Side-chain swaps in a minibinder against a Clostridiaceae lactate dehydrogenase

Target, lactate dehydrogenase from Clostridiaceae (possibly a single domain): MNNVAWIEYVGYLASILIGISMFMKDIVKLRFINLSGAILFTVYGFIIKSYPVAIVNLIISFTNIYYLFKMYNNDSK

Starting binder, 85 residues: SEKLALVDFLAKEVIKFGFKVNDEVVEDMEEDFEEYIEEELEDGSDEEIEEAIEKYEDDRDQMYIQAFLNILQFIAFIYDKVMNQ

Modelled complex:
Amino acid sequence: MNNVAWIEYVGYLASILIGISMFMKDIVKLRFINLSGAILFTVYGFIIKSYPVAIVNLIISFTNIYYLFKMYNNDSK
Amino acid sequence: SEKLALVDFLAKEVIKFGFKVNDEVVEDMEEDFEEYIEEELEDGSDEEIEEAIEKYEDDRDQMYIQAFLNILQFIAFIYDKVMNQ
Repeated sequence: MNNVAWIEYVGYLASILIGISMFMKDIVKLRFINLSGAILFTVYGFIIKSYPVAIVNLIISFTNIYYLFKMYNNDSK
Repeated sequence: SEKLALVDFLAKEVIKFGFKVNDEVVEDMEEDFEEYIEEELEDGSDEEIEEAIEKYEDDRDQMYIQAFLNILQFIAFIYDKVMNQ
């Protein structure tokens, strides 16, 4: 398949990861799985030049990283 | 346009499904938390119980926020797929 076909596969994989994350009852697991999907969507969006998709998921990636870092520090107390 | 109407329809379905899933997950979290309090923290001090309640409520609030963000991710993806295909 062409480069276009493989990048569309990345987009579908990202949506599957985000869908799986919605079923997690542990907020840490949810954010970690969503972060993975958000990173893939960010890459996907920049490659296909869909900048709304790329920017939204980039912001959400940083949000997830921030809260995971905050939650890890609180647990270490 | 037909494409915009399709996006609107699909977005509404994603919103309904996403919040339905989140409600079920939060309900399951609440059941697990109630069991935890009754079985493992029954002899806990008032402070231990209060801390557990505060942690649970914070986790629950974050679950609601994250569900909203997940729904936005799906809507953005659907918009791109419908409008750029």

The site was a largely helical, hydrophobic surface of the target. The binder's second helix ran along it, from the target's Ile27 and Arg31, past Ile18, Met22 and Asn34, to Phe41, Tyr44 and Ser50, while its first helix met the target's Met22, Phe23 and Lys25. All structures and outcomes came from computation, and none from experiment. Each mutant carried several swaps in the binder and was compared with the baseline, the best design up to that point.

Phe17Asp, Phe74Gln and Lys81Gly together left predicted affinity about unchanged. Gln74 gave up the ring's contacts with the target's Gly19 and Met22 but hydrogen-bonded to Ser15, perhaps in compensation. Gly81 lost the lysine's links to the target's Glu8, Tyr12 and Tyr44, and position 17 made no lasting contact either way. The starting design remained the baseline.

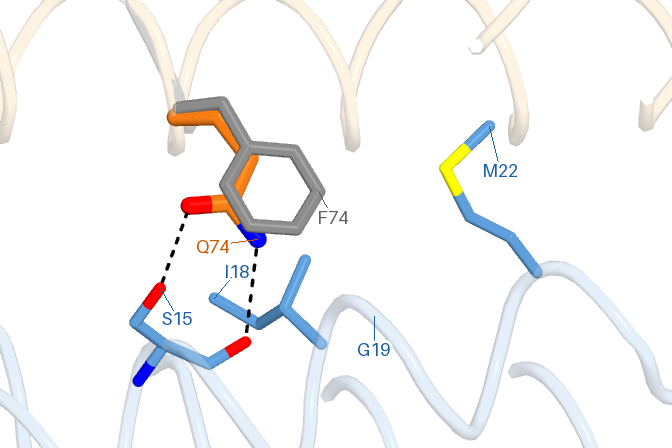
Phe74Gln beside the target's Ser15, Ile18, Gly19 and Met22, with the old side chain gray, the new one orange and target residues blue. Dashes in these pictures mark polar contacts in a single prediction; the text counts only contacts that most of the models share.

The mutant with Gly18Tyr, Asn70Phe and Asp80Ile came out behind in the prediction. Tyr18 reached the target's Met22, and Phe70 and Ile80 added hydrophobic contact, but the hydrogen bonds from position 70 to the target's Ser21 and Asn34, and from 80 to Ser50, disappeared. A ring may have been too bulky at 70, since the neighboring Phe74 also lost the target's Met22.

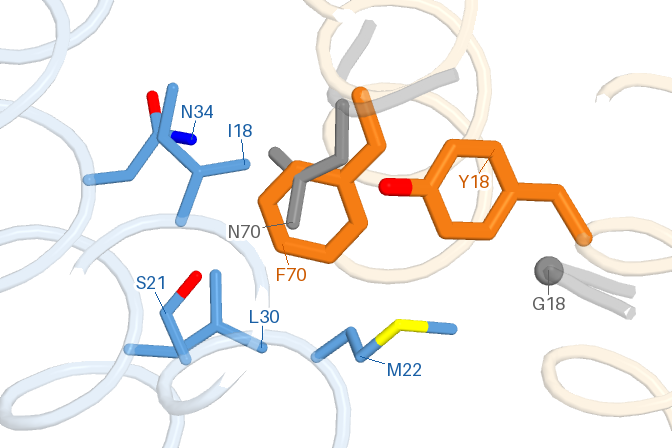
Asn70Phe and Gly18Tyr near the target's Ile18, Ser21, Met22 and Asn34.

With Gln62Ala, Gln66Tyr and Phe77Leu, predicted affinity fell sharply. The complex could not be modelled reliably, so the new contacts were unknown. Both glutamines had hydrogen-bonded to the target's Arg31, and Phe77 had lain against its Gly11, Tyr12, Ser15, Phe41 and Tyr44, so both ends of the interface were altered at once.

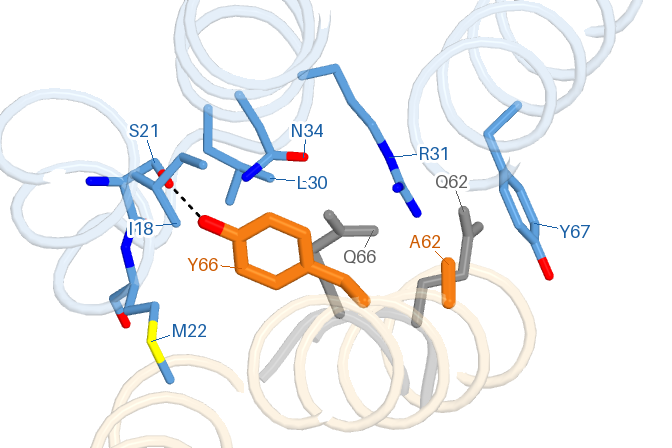
Gln66Tyr and Gln62Ala near the target's Leu30, Arg31 and Asn34.

Phe77Tyr, Asp80Val and Lys81Val had a neutral predicted effect and were not kept. Tyr77 preserved the ring's contacts except that with the target's Tyr12. The valines gave up the hydrogen bond to the target's Ser50 and the salt bridge to Glu8, suggesting that neither was essential.

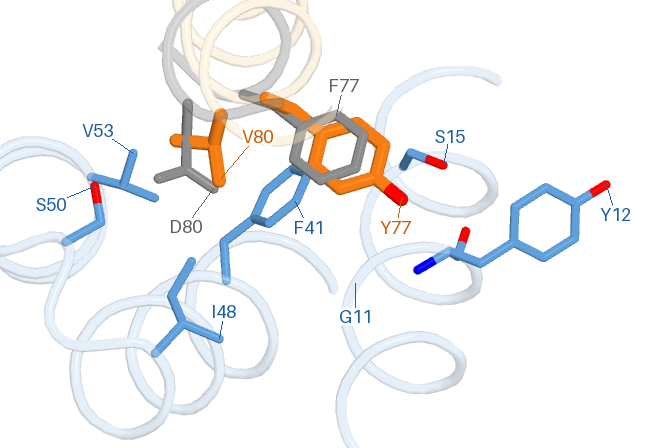
Phe77Tyr and Asp80Val with the target's Gly11, Ser15, Phe41, Ser50 and Val53.

The combination of Glu31Lys, Glu42Lys, Phe74Leu and Ala76Leu came out ahead in the prediction and became the baseline. Leu76 extended from the target's Val53 to Val56, plausibly covering hydrophobic surface that alanine could not reach. Leu74 retained the target's Ser15 and Ile18 while releasing Gly19 and Met22, and the binder's Phe17 now met the target's Phe23. Neither lysine made steady contact, although both made the acidic binder less negative.

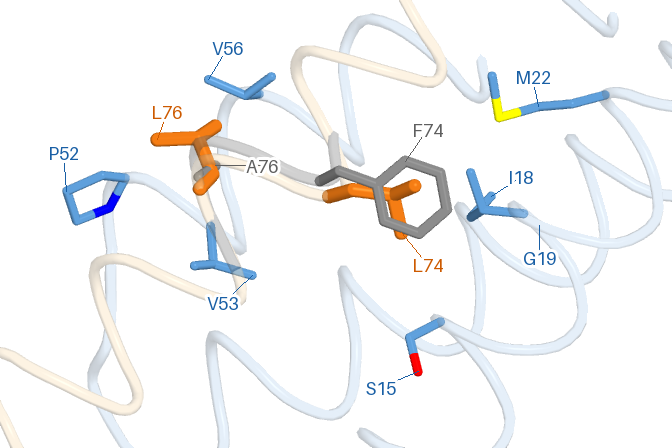
Phe74Leu and Ala76Leu with the target's Ser15, Ile18, Val53 and Val56.

Gly18Tyr, Met29Asp, Met63Val and Gln66Trp gave what was expected to be a much weaker binder, with no trustworthy placement on the target. Met63 and Gln66 had both rested against the target's Ile27 and Leu30, and Met29 against Lys25. Shortening the methionines while putting a large ring at 66 may have spoiled that fit.

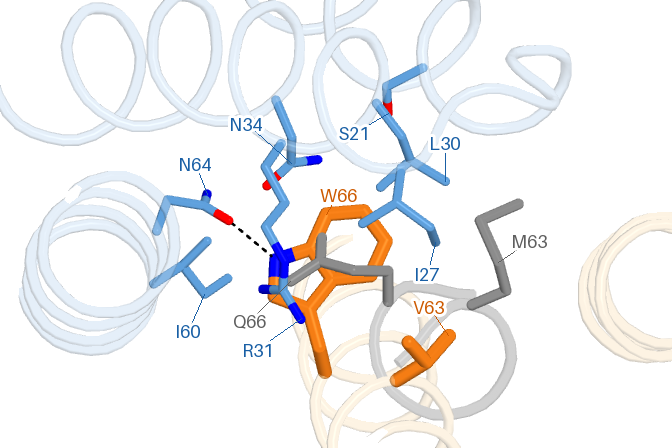
Gln66Trp and Met63Val near the target's Ile27, Leu30 and Arg31.

The pair Gln66His and Phe77Val was far inferior by the score. His66 touched the target's Leu30 and Asn34 but no longer Ile27 or Arg31. Val77, much smaller than phenylalanine, reached only the target's Phe41 and Val53. The binder's Gln73 also lost its hydrogen bond to the target's Asn34, so the disturbance apparently spread along the helix.

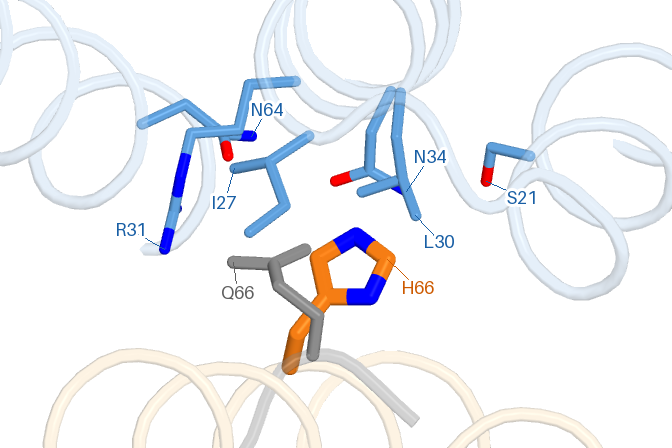
Gln66His beside the target's Ile27, Leu30, Arg31 and Asn34.

Predicted affinity rose with Asp28Glu, Leu69Ile and Asp80Ser, and all three were carried forward. Ile69 sat against the target's Ile60, which leucine had only grazed, a possible source of the gain. Ser80 kept the hydrogen bond to the target's Ser50 but left Val53, Glu28 loosened its contact with Lys25, and the binder's Asn70 lost its bond to the target's Ser21.

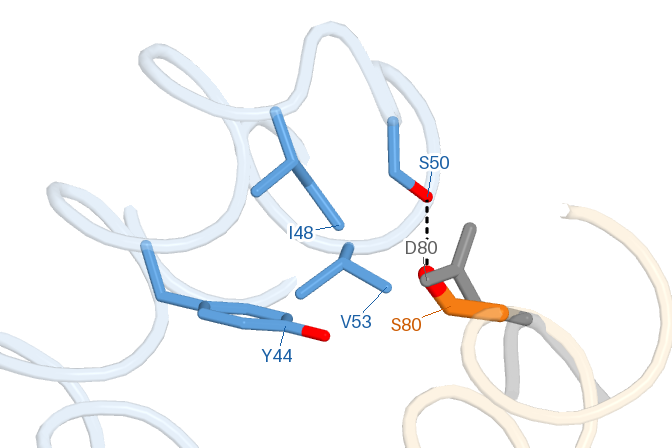
Asp80Ser near the target's Ser50 and Val53.

For Val25Met, Glu28Trp and Asp32Trp, the predicted effect was negative. Met25 touched the target's Phe23 and Lys25 just as valine had, and Trp28 leaned on that lysine. Trp32, however, made no lasting contact where aspartate had formed a salt bridge with it, and the added bulk seemingly did not repay the lost charge pair.

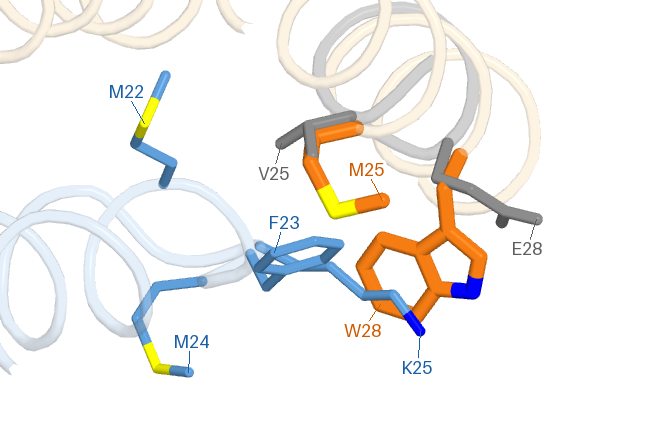
Val25Met and Glu28Trp beside the target's Phe23 and Lys25.

The mutant carrying Leu74Tyr and Phe77Leu was expected to be a weaker binder. Tyr74 added hydrogen bonds to the target's backbone at Ser15 and Gly19, but Leu77 held only Phe41 and Tyr44, losing Gly11, Tyr12 and Ser15. Glycine leaves a hollow on a helix surface, which a flat ring probably covered better than leucine did.

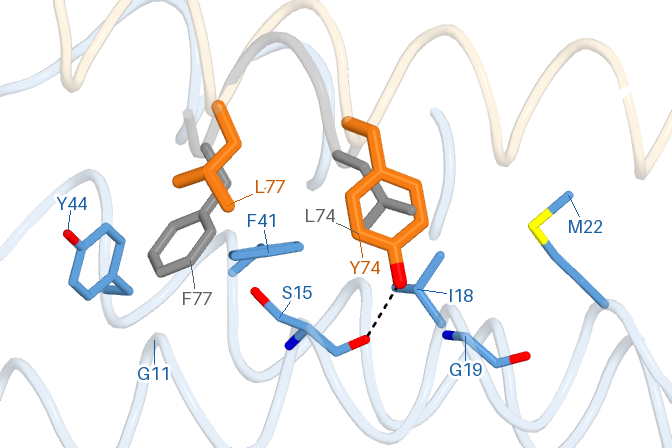
Phe77Leu and Leu74Tyr with the target's Gly11, Ser15, Gly19, Phe41 and Tyr44.

Val21Lys, Gln62Tyr and Asn70His came out far behind in the prediction. Lys21 brought a charge to a hydrophobic patch and lost the target's Met22. Tyr62 lay against the target's Arg31 without the glutamine's hydrogen bond, and His70 bonded to Ser21 instead of Asn34. Contacts also lapsed at binder positions 25, 66 and 80, suggesting a wider misfit.

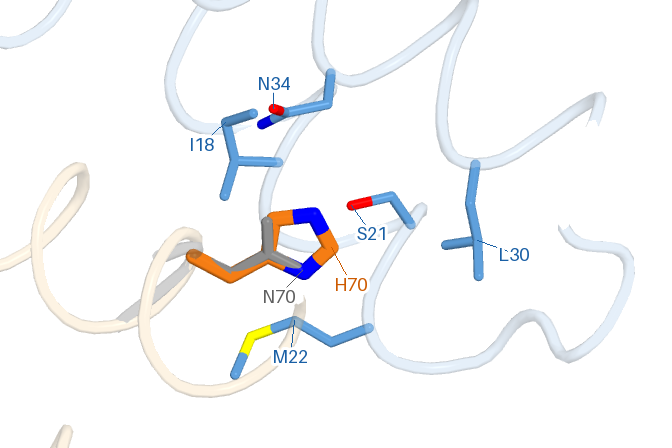
Asn70His among the target's Ile18, Ser21, Met22 and Asn34.

Predicted affinity fell with Asp32Glu, Asp59Trp and Ile71Met. Glu32 kept the salt bridge to the target's Lys25, Trp59 kept Ile27 and added a hydrogen bond to the Lys25 backbone, and Met71, like isoleucine, only brushed Met22. The contacts did not explain this result.

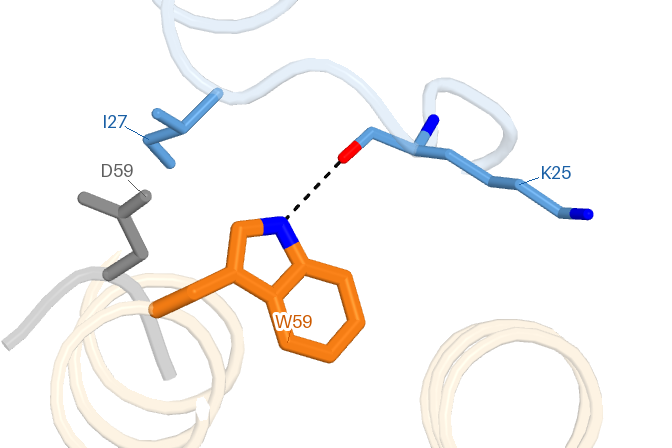
Asp59Trp beside the target's Lys25 and Ile27.

Glu28Asp, Ile69Leu, Leu76Ala and Ser80Pro had a strongly negative predicted effect. The first three restored starting residues: Asp28 moved closer to the target's Lys25, but Leu69 lost Ile60 and Ala76 lost Val56. Pro80 could not hydrogen-bond to the target's Ser50 and, lacking a backbone amide hydrogen, may also have distorted the binder's helix.

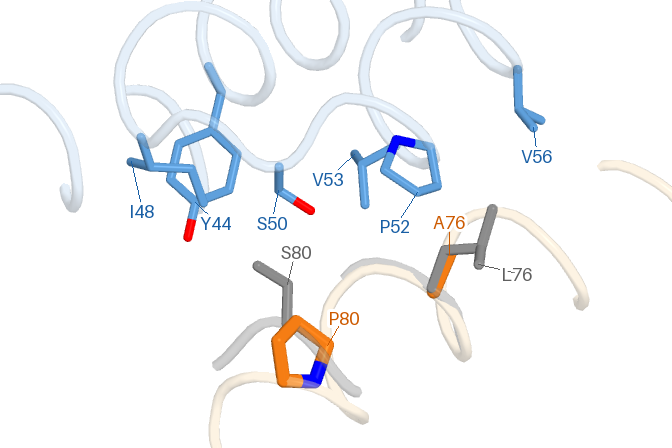
Ser80Pro and Leu76Ala near the target's Ser50, Val53 and Val56.

Glu28Asp with Phe77Tyr drew level in the prediction, and the baseline stood. Asp28 formed a salt bridge with the target's Lys25, while Tyr77 again kept all the ring's partners except the target's Tyr12. Either aromatic residue therefore seemed acceptable at 77.

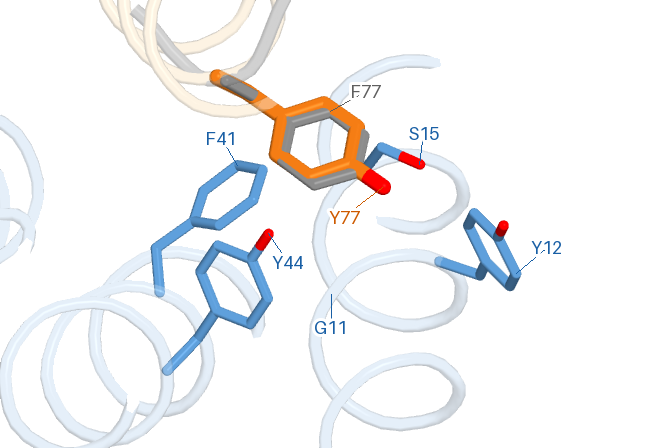
Phe77Tyr among the target's Gly11, Tyr12, Ser15, Phe41 and Tyr44.

The mutant with Asn70Ser and Ser80Asp was superior by the score and replaced the baseline. Ser70 released the target's Ile18 but kept Met22 and the hydrogen bond to Asn34. The restored Asp80 bonded to the target's Ser50 and regained Val53. The binder's Ile71 settled against the target's Met22, and its Leu76 against Pro52 and Val53, so the smaller residue at 70 may have let the helix sit closer.

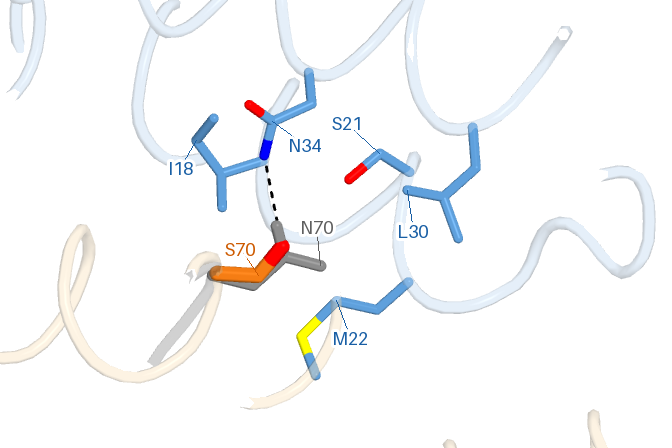
Asn70Ser beside the target's Ile18, Met22 and Asn34.

Gln62Leu and Gln66Glu lowered predicted affinity steeply. Glu66 formed a salt bridge with the target's Arg31, but Leu62 could not hydrogen-bond to that arginine, and the binder's Asp59 lost the target's Ile27. The cost of taking a charge out of water beside the target's Leu30 may have outweighed the new pairing.

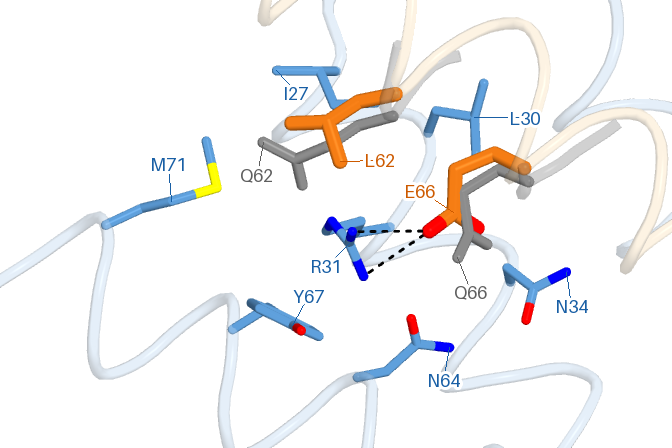
Gln66Glu and Gln62Leu near the target's Ile27, Leu30 and Arg31.

Gln66Asp, Ala67Met, Ile71Val and Gln85Val were likewise far inferior by the score. Asp66 also paired with the target's Arg31, and Asp59 again slipped from the target's Ile27. Met67 gained the target's Met22 as Val71 withdrew from it, and Val85 lost the glutamine's hydrogen bond to Tyr44. Although Gln62 was intact this time, an acid at 66 again accompanied a large predicted loss.

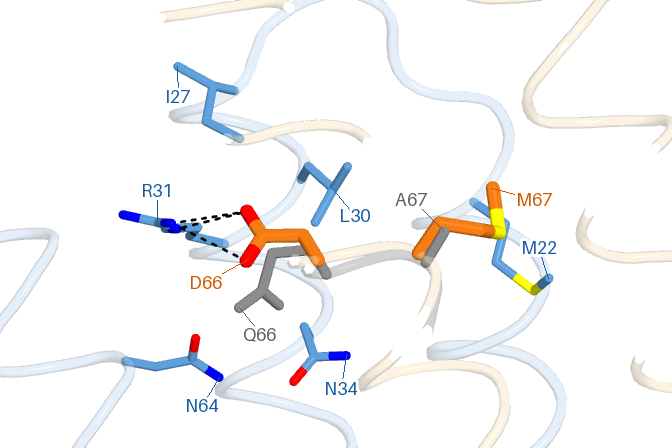
Gln66Asp and Ala67Met near the target's Met22, Leu30 and Arg31.

The best design overall carried Asp28Glu, Glu31Lys, Glu42Lys, Leu69Ile, Asn70Ser, Phe74Leu and Ala76Leu. It came out far ahead of the start in the prediction, with a confidently modelled interface.

Final binder: SEKLALVDFLAKEVIKFGFKVNDEVVEEMEKDFEEYIEEELKDGSDEEIEEAIEKYEDDRDQMYIQAFISILQLILFIYDKVMNQ

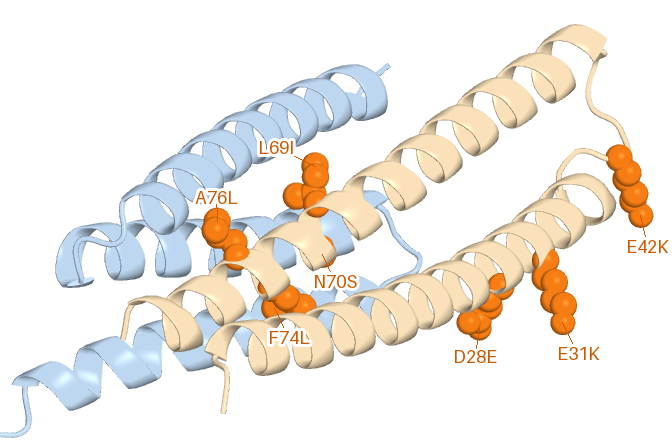
The final complex, with the target pale blue, the binder pale orange and side chains that differ from the start as orange spheres.

Because swaps always came in groups, each position's preference remained an inference. The predictions favored a binder whose second helix carried the interface, with neutral glutamines at 62 and 66 facing the target's Arg31, a small hydrogen-bonding residue at 70 facing Asn34, and an aromatic ring at 77 between Gly11 and Phe41. Gln73, never varied, bonded to the target's Asn34 and Asn57. Aliphatic side chains suited the surface in between: Ile69 on the target's Ile60, Leu74 on Ile18, and Leu76 on Pro52, Val53 and Val56. In the first helix, the predictions favored keeping valines against the target's Phe23 and an acid at 32 for Lys25, while positions 80 and 81 were more forgiving. They disfavored rings or acids at 66, rings at 70, smaller aliphatic residues at 77 and proline at 80.